Designing a minibinder against SsrA-binding protein

The site on SsrA-binding protein posed a mixed chemical problem: hydrophobic side chains and exposed backbone lay among arginines and lysines. A binder had to cover the greasy parts while compensating polar groups for the water they lost. All structures and binding changes described here came from computer evaluation of predicted interfaces, and none was measured.

The target sequence was: MNQKKAKLKQKKSKLDQNPSRNERRLRVIADNRKARFDFEIIDTIEAGVVLTGTEIKSIRAGRINIRDAYAQIRNEEMWLQNLHISSWSSAGRLNNHDPIRSRKLLMRRSQILDLATQSAQKGLTLVALKVYIKGHFAKVELALAKGRRRYDKRKVIMQRETDREIARAIRHRQF

The 65-residue starting binder was: ESEEDFSPEDLEFFRDFEQIMEYLAKGEEEKMEEYLEEKGEFDPDDPDENELLIEWAKESFKLQQ

Modelled complex:
């Protein structure tokens, strides 16, 4: 009897402390490596991305480009710009989306106001780092970010050139 | 393989999304919320996030009108 009561108590406590039982399935759809190169990341925040059914199909098929995507605040709302989601090709039926439409982001109003203040006061930009599916919803990770200094970019460029030289050497041997 | 060869998880996602849209099309918001809860989408420690998920579903529905 006492073991049953203790197990029920521990079970509830373990469920509350066990994120795998409450963990939403997470699938990364796109990662913005260009933004991580171009910007120093100050802070990150998660927002919902309002998508259509055809857009959801396209992103789960990997037909998305977030390389130049950024967020803007307009009329106290957050909007994601330059997010490209290709048309869904088998939808001769219709109702395909505009691939580059502005997309509404959903986050708490207090978060939007705080980001507006920080962006305006510090000259920072909001860039999209990652788009992912969390449970049943599309999400974006935004970064409050500052452009990188020339010296820092040189270090990343040199590493990329080294990696390209290795790839060329491998490809050349195959010819 | 990228067009019609979706994984089982992808197909489940599309079915669930369609079900959520169908509840909203019928004006059955409470059933949609119960469906999300049954699927484990709500975090009891983060009610603000749960409200954002409900708003996300409603805004997605409006886009498809």
């Amino acid at each position: 009897m006492n073991q049953k009561k203790a197990k029920l108590k521990q079970k509830k406590s373990k469920l509350d402390q066990n994120p795998s039982r409450n963990e939403r399935r997470l699938r990364v759809i796109a990662d913005n490596r260009k933004a991580r190169f171009d910007f120093e990341i100050i802070d990150t925040i998660e927002a919902g991305v309002v998508l259509t059914g055809t857009e959801i199909k396209s992103i789960r098929a990997g037909r998305i480009n977030i390389r130049d995507a950024y967020a803007q605040i307009r009329n106290e709302e957050m909007w994601l710009q330059n997010l490209h989601i290709s048309s869904w090709s088998s939808a001769g039926r219709l109702n395909n989306h505009d691939p580059i439409r502005s997309r509404k982001l959903l986050m708490r109003r207090s978060q939007i106001l705080d980001l507006a203040t920080q962006s305006a006061q510090k000259g920072l930009t909001l860039v999209a780092l990652k788009v992912y599916i969390k449970g049943h919803f599309a999400k974006v990770e935004l970064a409050l970010a500052k452009g990188r200094r020339r010296y820092d970019k040189r270090k990343v460029i040199m590493q990329r050139e080294t990696d390209r030289e290795i790839a060329r050497a491998i490809r050349h041997r195959q010819f | 393989e990228s067009e019609e060869d979706f994984s089982p998880e992808d197909l489940e996602f599309f079915r669930d999304f369609e079900q959520i849209m169908e509840y909203l099309a019928k004006g059955e918001e409470e059933k949609m919320e119960e469906y999300l809860e049954e699927k484990g989408e709500f975090d009891p420690d983060d009610p603000d996030e749960n409200e954002l998920l409900i708003e996300w579903a409603k805004e997605s529905f409006k886009l498809q009108q």

Each step made replacements in the incumbent, the best binder so far, and they were kept only if predicted binding improved.

The first step was Trp56→Tyr in the binder's third helix. The tryptophan had touched target Gly48, Val50, Leu106, Phe137 and Ala138 and hydrogen-bonded to the Val49 backbone. Carrying tyrosine, the binder was predicted to attach less firmly. The new ring kept much of the packing and bonded to the backbones of both Val49 and Ala138, so the contacts did not explain the loss.

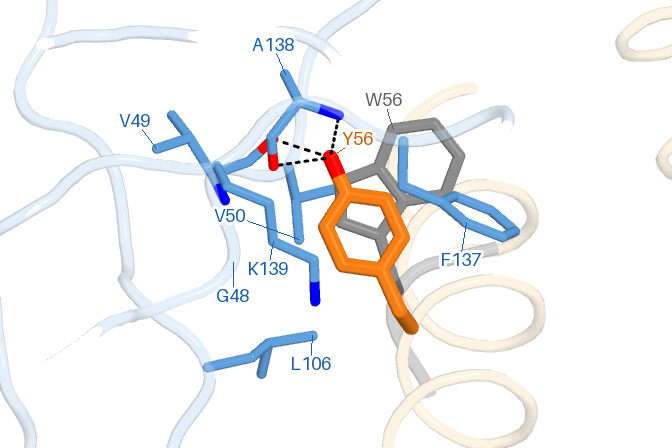
Trp56→Tyr near target Val49, Val50, Leu106, Phe137 and Ala138, with the old side chain gray, the new one orange and target residues blue. Each close-up shows one of several predicted models, with close polar atoms joined by dashes; the text follows the consensus of the predictions, so the two can differ.

Phe14→Gln altered a first-helix ring that lay against target Ile56, Lys57 and Arg60. The binder ended up binding worse in the model. Glutamine touched Lys57 and hydrogen-bonded to Arg60 but lost Ile56, suggesting that a polar bond could not repay the missing hydrophobic cover.

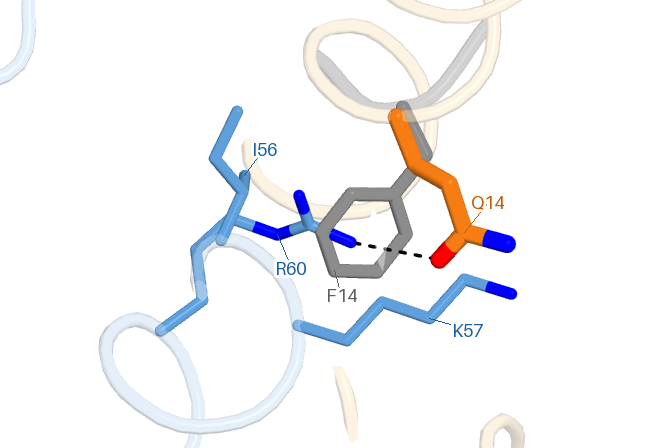
Phe14→Gln beside target Ile56, Lys57 and Arg60.

Step three combined Glu12→Tyr, Phe14→Met and Glu59→Arg. Binder Glu12 had no steady partner, Phe14 covered the patch just described, and Glu59 touched target Val50 and Leu106 and paired with Lys104. Predicted affinity fell steeply. The complex could not be modelled reliably, so repulsion between the new arginine and Lys104 remained only a possible cause.

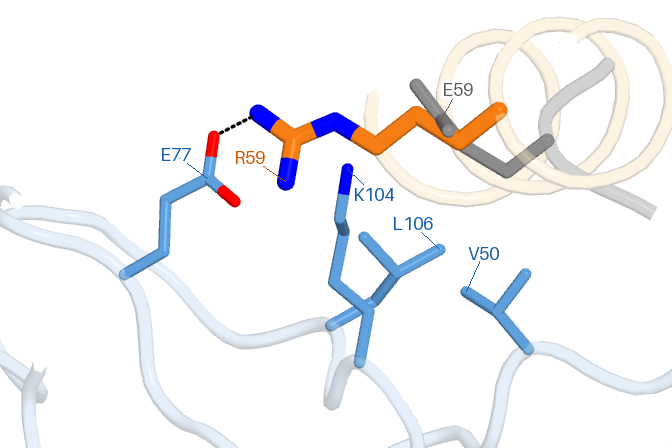
Glu59→Arg with target Val50, Glu77, Lys104 and Leu106.

Next came Glu33→Arg, at a second-helix position without steady target contact, with Asp48→Glu and Glu55→Ala in the third helix, where the old residues touched target Arg108 and Leu106, respectively. With these, the binder was expected to attach more firmly, and it became the incumbent. Binder Glu48 formed a salt bridge with Arg108, Ala55 only grazed Leu106, and Arg33 found no partner. The longer acid's reach plausibly helped, though it was not tested alone.

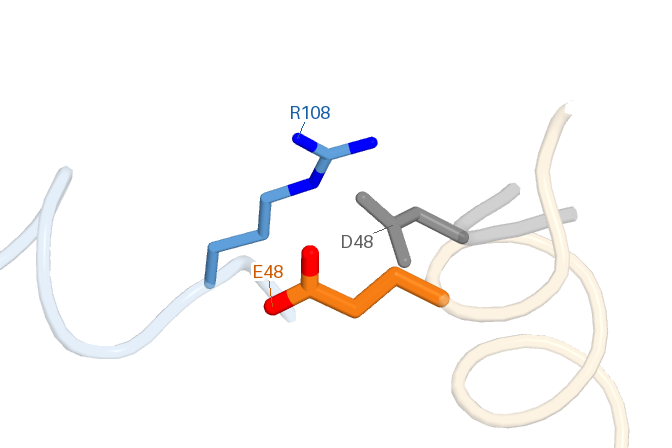
Asp48→Glu beside target Arg108.

Step five paired Leu53→Arg with Leu63→Phe in the third helix. The first leucine had rested on target Phe137, the second on Thr52 and Arg101. Modelled binding ended up far worse. The arginine kept Phe137 but brought its positive charge near target Lys139, while the phenylalanine retained only Arg101. Repulsion, lost packing or both may have been responsible.

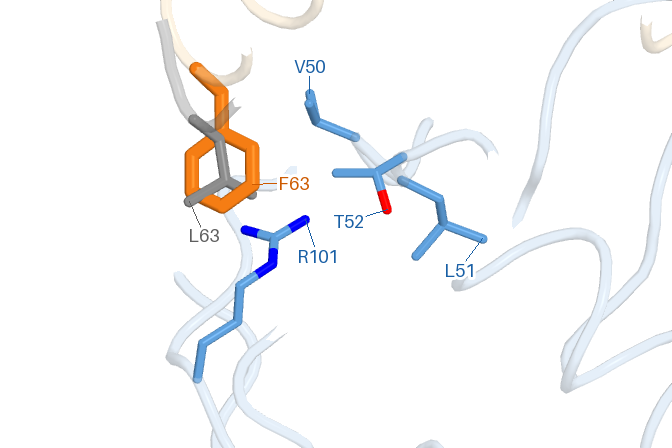
Leu63→Phe with target Val50, Leu51, Thr52 and Arg101.

Phe14→Leu returned to the ring covering target Ile56, Lys57 and Arg60. For this variant, computed affinity fell. Leucine reached only Lys57, which suggested that hydrophobicity alone was insufficient and that the patch needed the breadth of the ring.

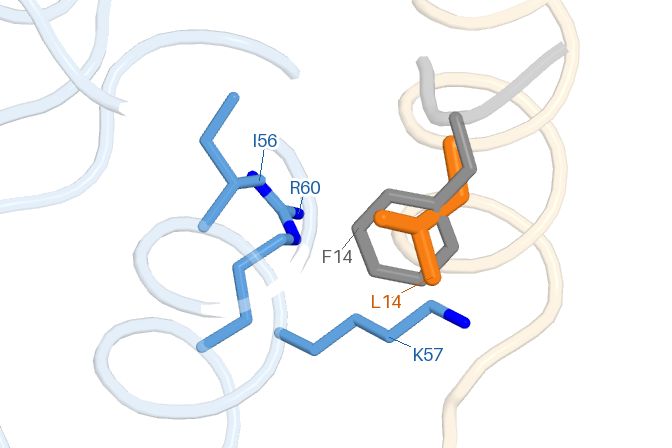
Phe14→Leu beside target Ile56, Lys57 and Arg60.

Step seven made Glu1→Trp, Phe13→Glu and Glu49→Leu. Binder Glu1 had paired with target Arg63, Phe13 had contacted target Ile56, Arg60, Ile133 and His136, and Glu49 had paired with target Lys139 while close to target Glu46. The binder was predicted to hold less firmly. The tryptophan met target Trp88 and the new glutamate paired with Arg60, but both original salt bridges and the ring's isoleucine contacts disappeared. Those losses presumably outweighed the gains.

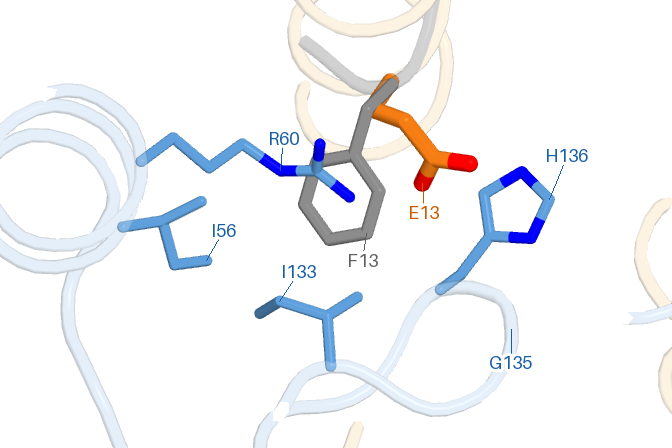
Phe13→Glu among target Ile56, Arg60, Ile133 and His136.

Glu1→Gln and Ser60→Trp replaced the acid paired with target Arg63 and a third-helix serine bonded to the target's Leu51 backbone. Binding came out far worse in the prediction. The glutamine touched target Arg63 and Trp88, and the tryptophan kept the backbone bond while contacting target Val50, Leu51 and Ile56. However, binder Phe17 lost target Gly53 and Ile56, so the bulky indole may have displaced existing packing.

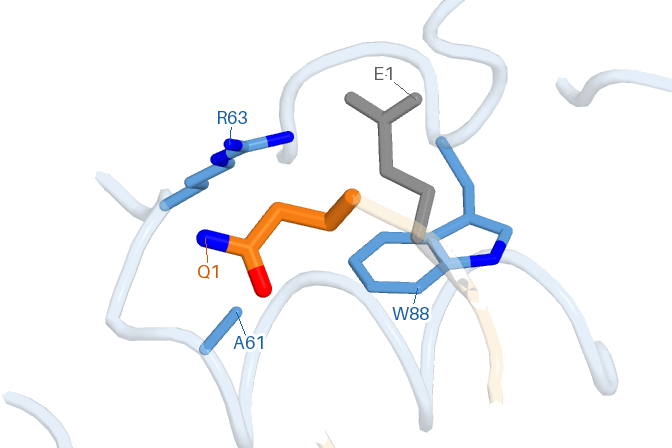
Glu1→Gln near target Ala61, Arg63 and Trp88, with the old binder superimposed on the new pose.

Step nine brought Phe6→Ile, Gly40→Trp and Leu63→Gln. In the binder's loops, Phe6 had lain against target Lys57, Arg60, Ala61 and Trp88, and Gly40 had just brushed target Arg25. The leucine had touched target Thr52 and Arg101. Predicted affinity dropped sharply. Isoleucine kept only Trp88, while glutamine touched target Val50 and bonded to Arg101. Tryptophan settled on target His136, which binder Asp16 no longer contacted. Disruption at either loop could have contributed.

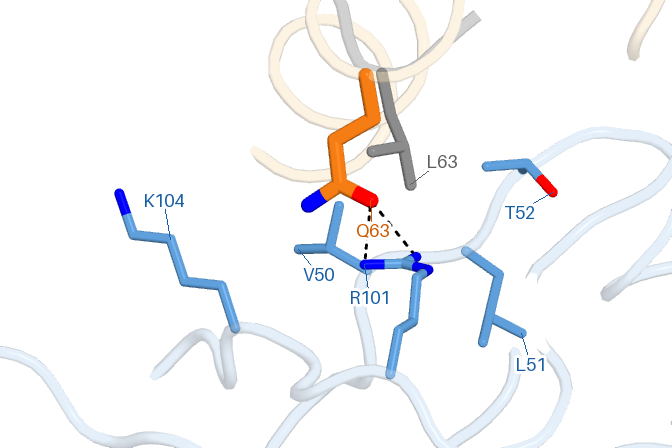
Leu63→Gln near target Val50, Thr52 and Arg101.

Phe13→Leu and Asp16→Pro both changed the first helix. The ring had touched target Ile56, Arg60, Ile133 and His136, and the aspartate had hydrogen-bonded to His136. Carrying both, the binder was expected to attach far less firmly. Leucine kept only Arg60, and proline touched His136 without the bond. Lacking a backbone amide hydrogen, proline may also have disturbed the helix.

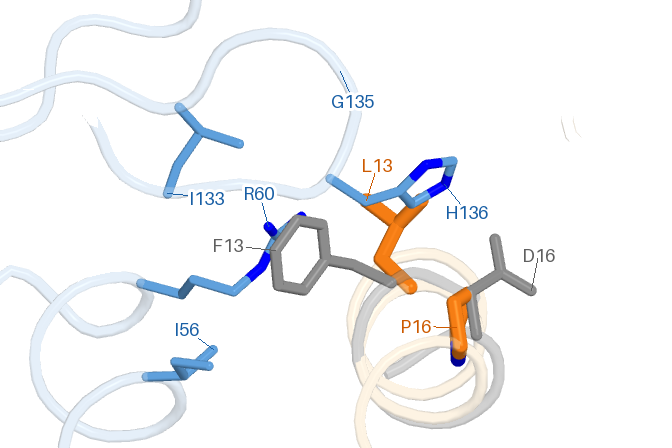
Phe13→Leu and Asp16→Pro with target Ile56, Arg60, Ile133 and His136.

Leu63→Lys changed only the residue resting on target Thr52 and Arg101. In the model, the binder ended up binding about as well as before, and leucine stayed. Lysine kept both contacts despite the like charge of Arg101, probably because its hydrocarbon stem could stand in for leucine.

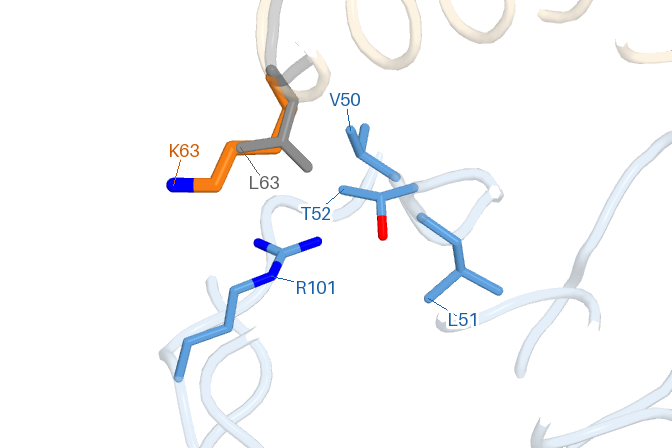
Leu63→Lys with target Val50, Leu51, Thr52 and Arg101.

Step twelve made Leu52→Phe, Leu53→Val and Glu59→Tyr. The first leucine had touched target Leu106, Met107 and Phe137, the second Phe137, and the glutamate Val50, Leu106 and its salt-bridge partner Lys104. Computed affinity fell far below the incumbent's. Phenylalanine retained only Leu106, valine still touched Phe137, and tyrosine traded the salt bridge for a hydrogen bond. Binder Asp46 also lost its pairing with target Arg108, so poorer packing and charge matching probably shared the blame.

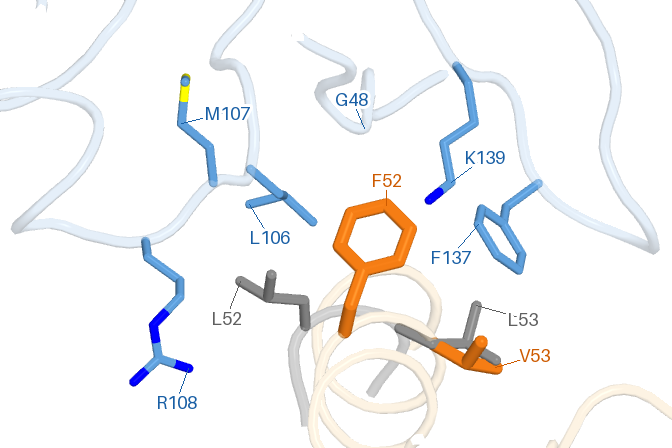
Leu52→Phe and Leu53→Val near target Leu106, Met107, Arg108 and Phe137.

Ser7→Pro and Tyr35→Phe altered a loop residue and a second-helix residue, neither in steady contact with the target. The binder was predicted to attach more firmly, and both were carried forward. Neither new side chain engaged the target, leaving the gain unexplained by contacts. A stiffer loop or better internal packing was conceivable.

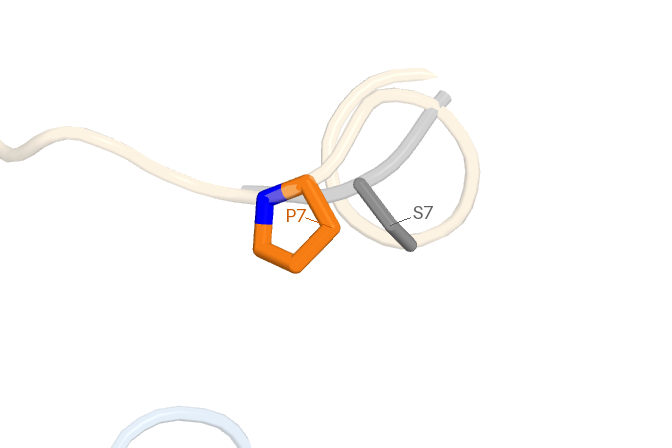
Ser7→Pro, with no target residue near enough to be drawn.

Phe13→Glu was then made alone, removing the ring from target Ile56, Arg60, Ile133 and His136. Modelled binding ended up about the same, and phenylalanine remained. Glutamate lost both isoleucines but touched Arg60 and hydrogen-bonded to His136, perhaps an even trade. This suggested that the loss in step seven owed more to the accompanying replacements, although the incumbent had since changed.

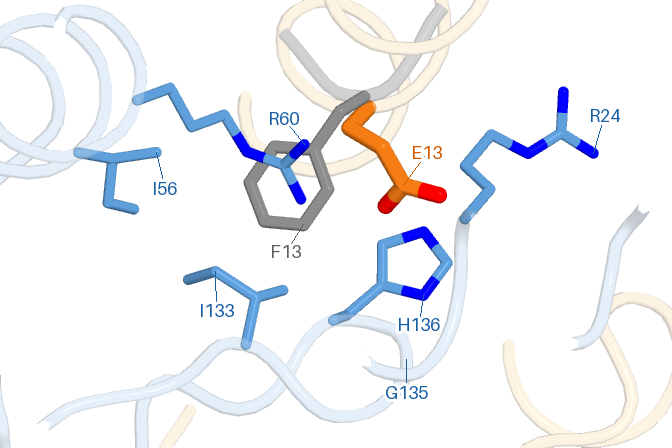
Phe13→Glu with target Arg24, Ile56, Arg60, Ile133 and His136.

Trp56→Gln replaced an indole that now touched target Val50, Ile56, Leu106, His136, Phe137 and Ala138 and bonded to the Val49 backbone. Predicted affinity rose, making this variant the incumbent. Glutamine bonded to the backbones of Val49 and Ala138 and touched target Gly48, Leu106 and Phe137, while binder Leu36 and Glu41 gained contact with Phe137. Tyrosine had made the same backbone bonds without benefit, so glutamine's advantage may have lain in making them with a slimmer, more flexible side chain.

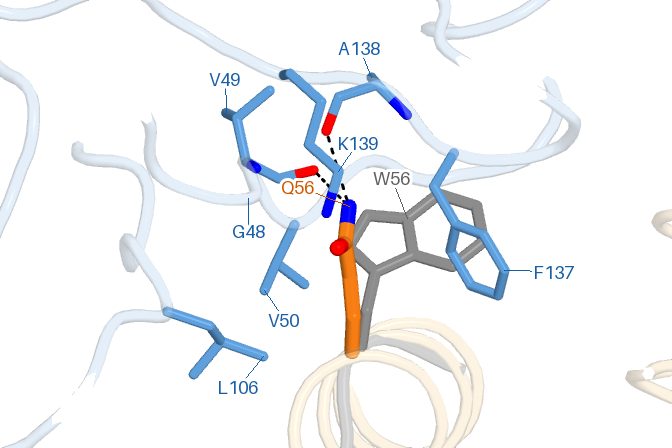
Trp56→Gln among target Gly48, Val49, Leu106, Phe137 and Ala138.

Step sixteen combined Asp10→Glu and Phe17→Arg in the first helix. The aspartate had paired with target Arg27 and Arg60, and the ring had covered Thr52, Gly53 and Ile56. The binder was expected to attach about as firmly, and neither replacement was kept. Glutamate preserved both salt bridges. Arginine retained Ile56 and bonded to the target's His136 backbone, possibly offsetting the lost packing.

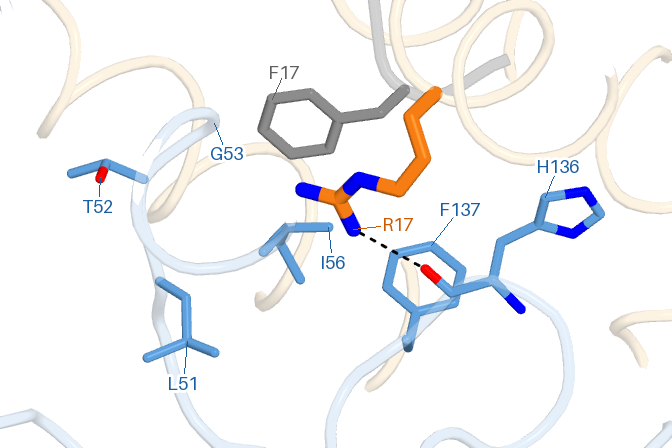
Phe17→Arg near target Thr52, Gly53, Ile56 and His136.

Phe14→Leu and Gln56→Trp changed the ring on target Ile56, Lys57 and Arg60 and the amide bonded to target Val49 and Ala138. The binder ended up binding far worse in the model. Leucine again reached only Lys57, and tryptophan regained hydrophobic contacts but lacked the Ala138 bond. Each had been the poorer residue in a single comparison, so both probably contributed.

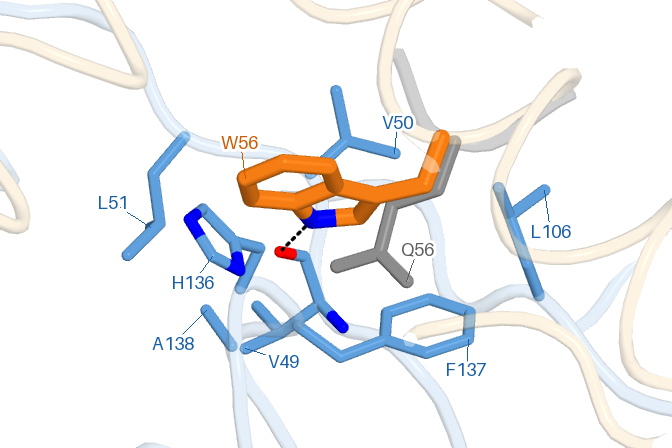
Gln56→Trp among target Val49, Val50, Leu106, Phe137 and Ala138.

Step eighteen made Phe6→Leu and Gln64→Tyr. The phenylalanine had rested on target Arg60, Ala61 and Trp88, while the glutamine had touched target Thr52 and bonded to the Gly53 backbone. Computed affinity fell. Neither new residue held a steady contact, suggesting that the binder had lost a foothold near each end of its chain.

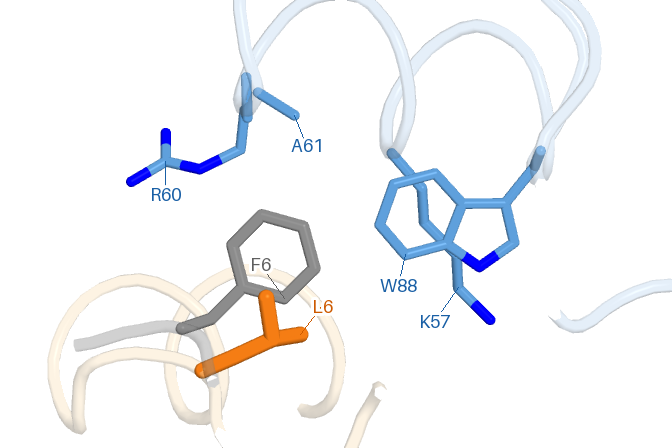
Phe6→Leu with target Lys57, Arg60, Ala61 and Trp88.

The best design was the incumbent from step fifteen, carrying Ser7→Pro, Glu33→Arg, Tyr35→Phe, Asp48→Glu, Glu55→Ala and Trp56→Gln. It was predicted to bind far better than the start, with a confidently modelled interface.

Its sequence was: ESEEDFPPEDLEFFRDFEQIMEYLAKGEEEKMREFLEEKGEFDPDDPEENELLIAQAKESFKLQQ

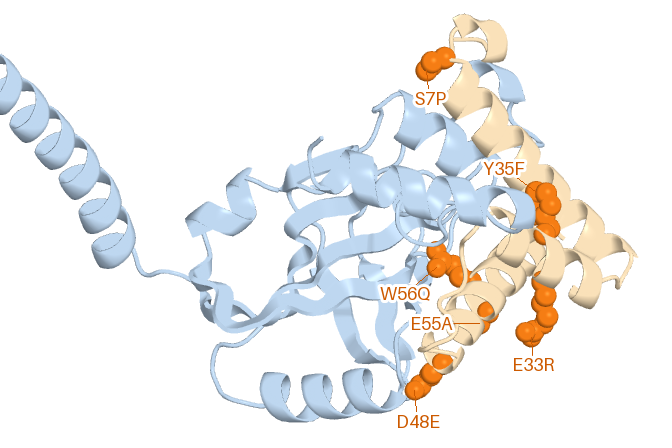
The final complex, with the target pale blue, the binder pale orange and side chains that differ from the start as orange spheres.

Overall, the predictions favored phenylalanine at binder position 14, across target Ile56, Lys57 and Arg60, and glutamine at position 56, bonded to the backbone of target Val49 and Ala138. Less directly, combined replacements supported a ring at position 6, leucines at 52 and 53, a small polar residue at 60 and glutamine at 64. They also supported acids at 48, 49 and 59, facing target Arg108, Lys139 and Lys104, respectively. Either acid at position 10 paired with target Arg27 and Arg60, and positions 13, 17 and 63 tolerated certain charged residues that kept some packing. The predictions disfavored smaller side chains at 14 and rings at 56, along with combinations that put proline in the first helix, tryptophan at 40 or 60, or arginine at 53 or 59 near the target's lysines.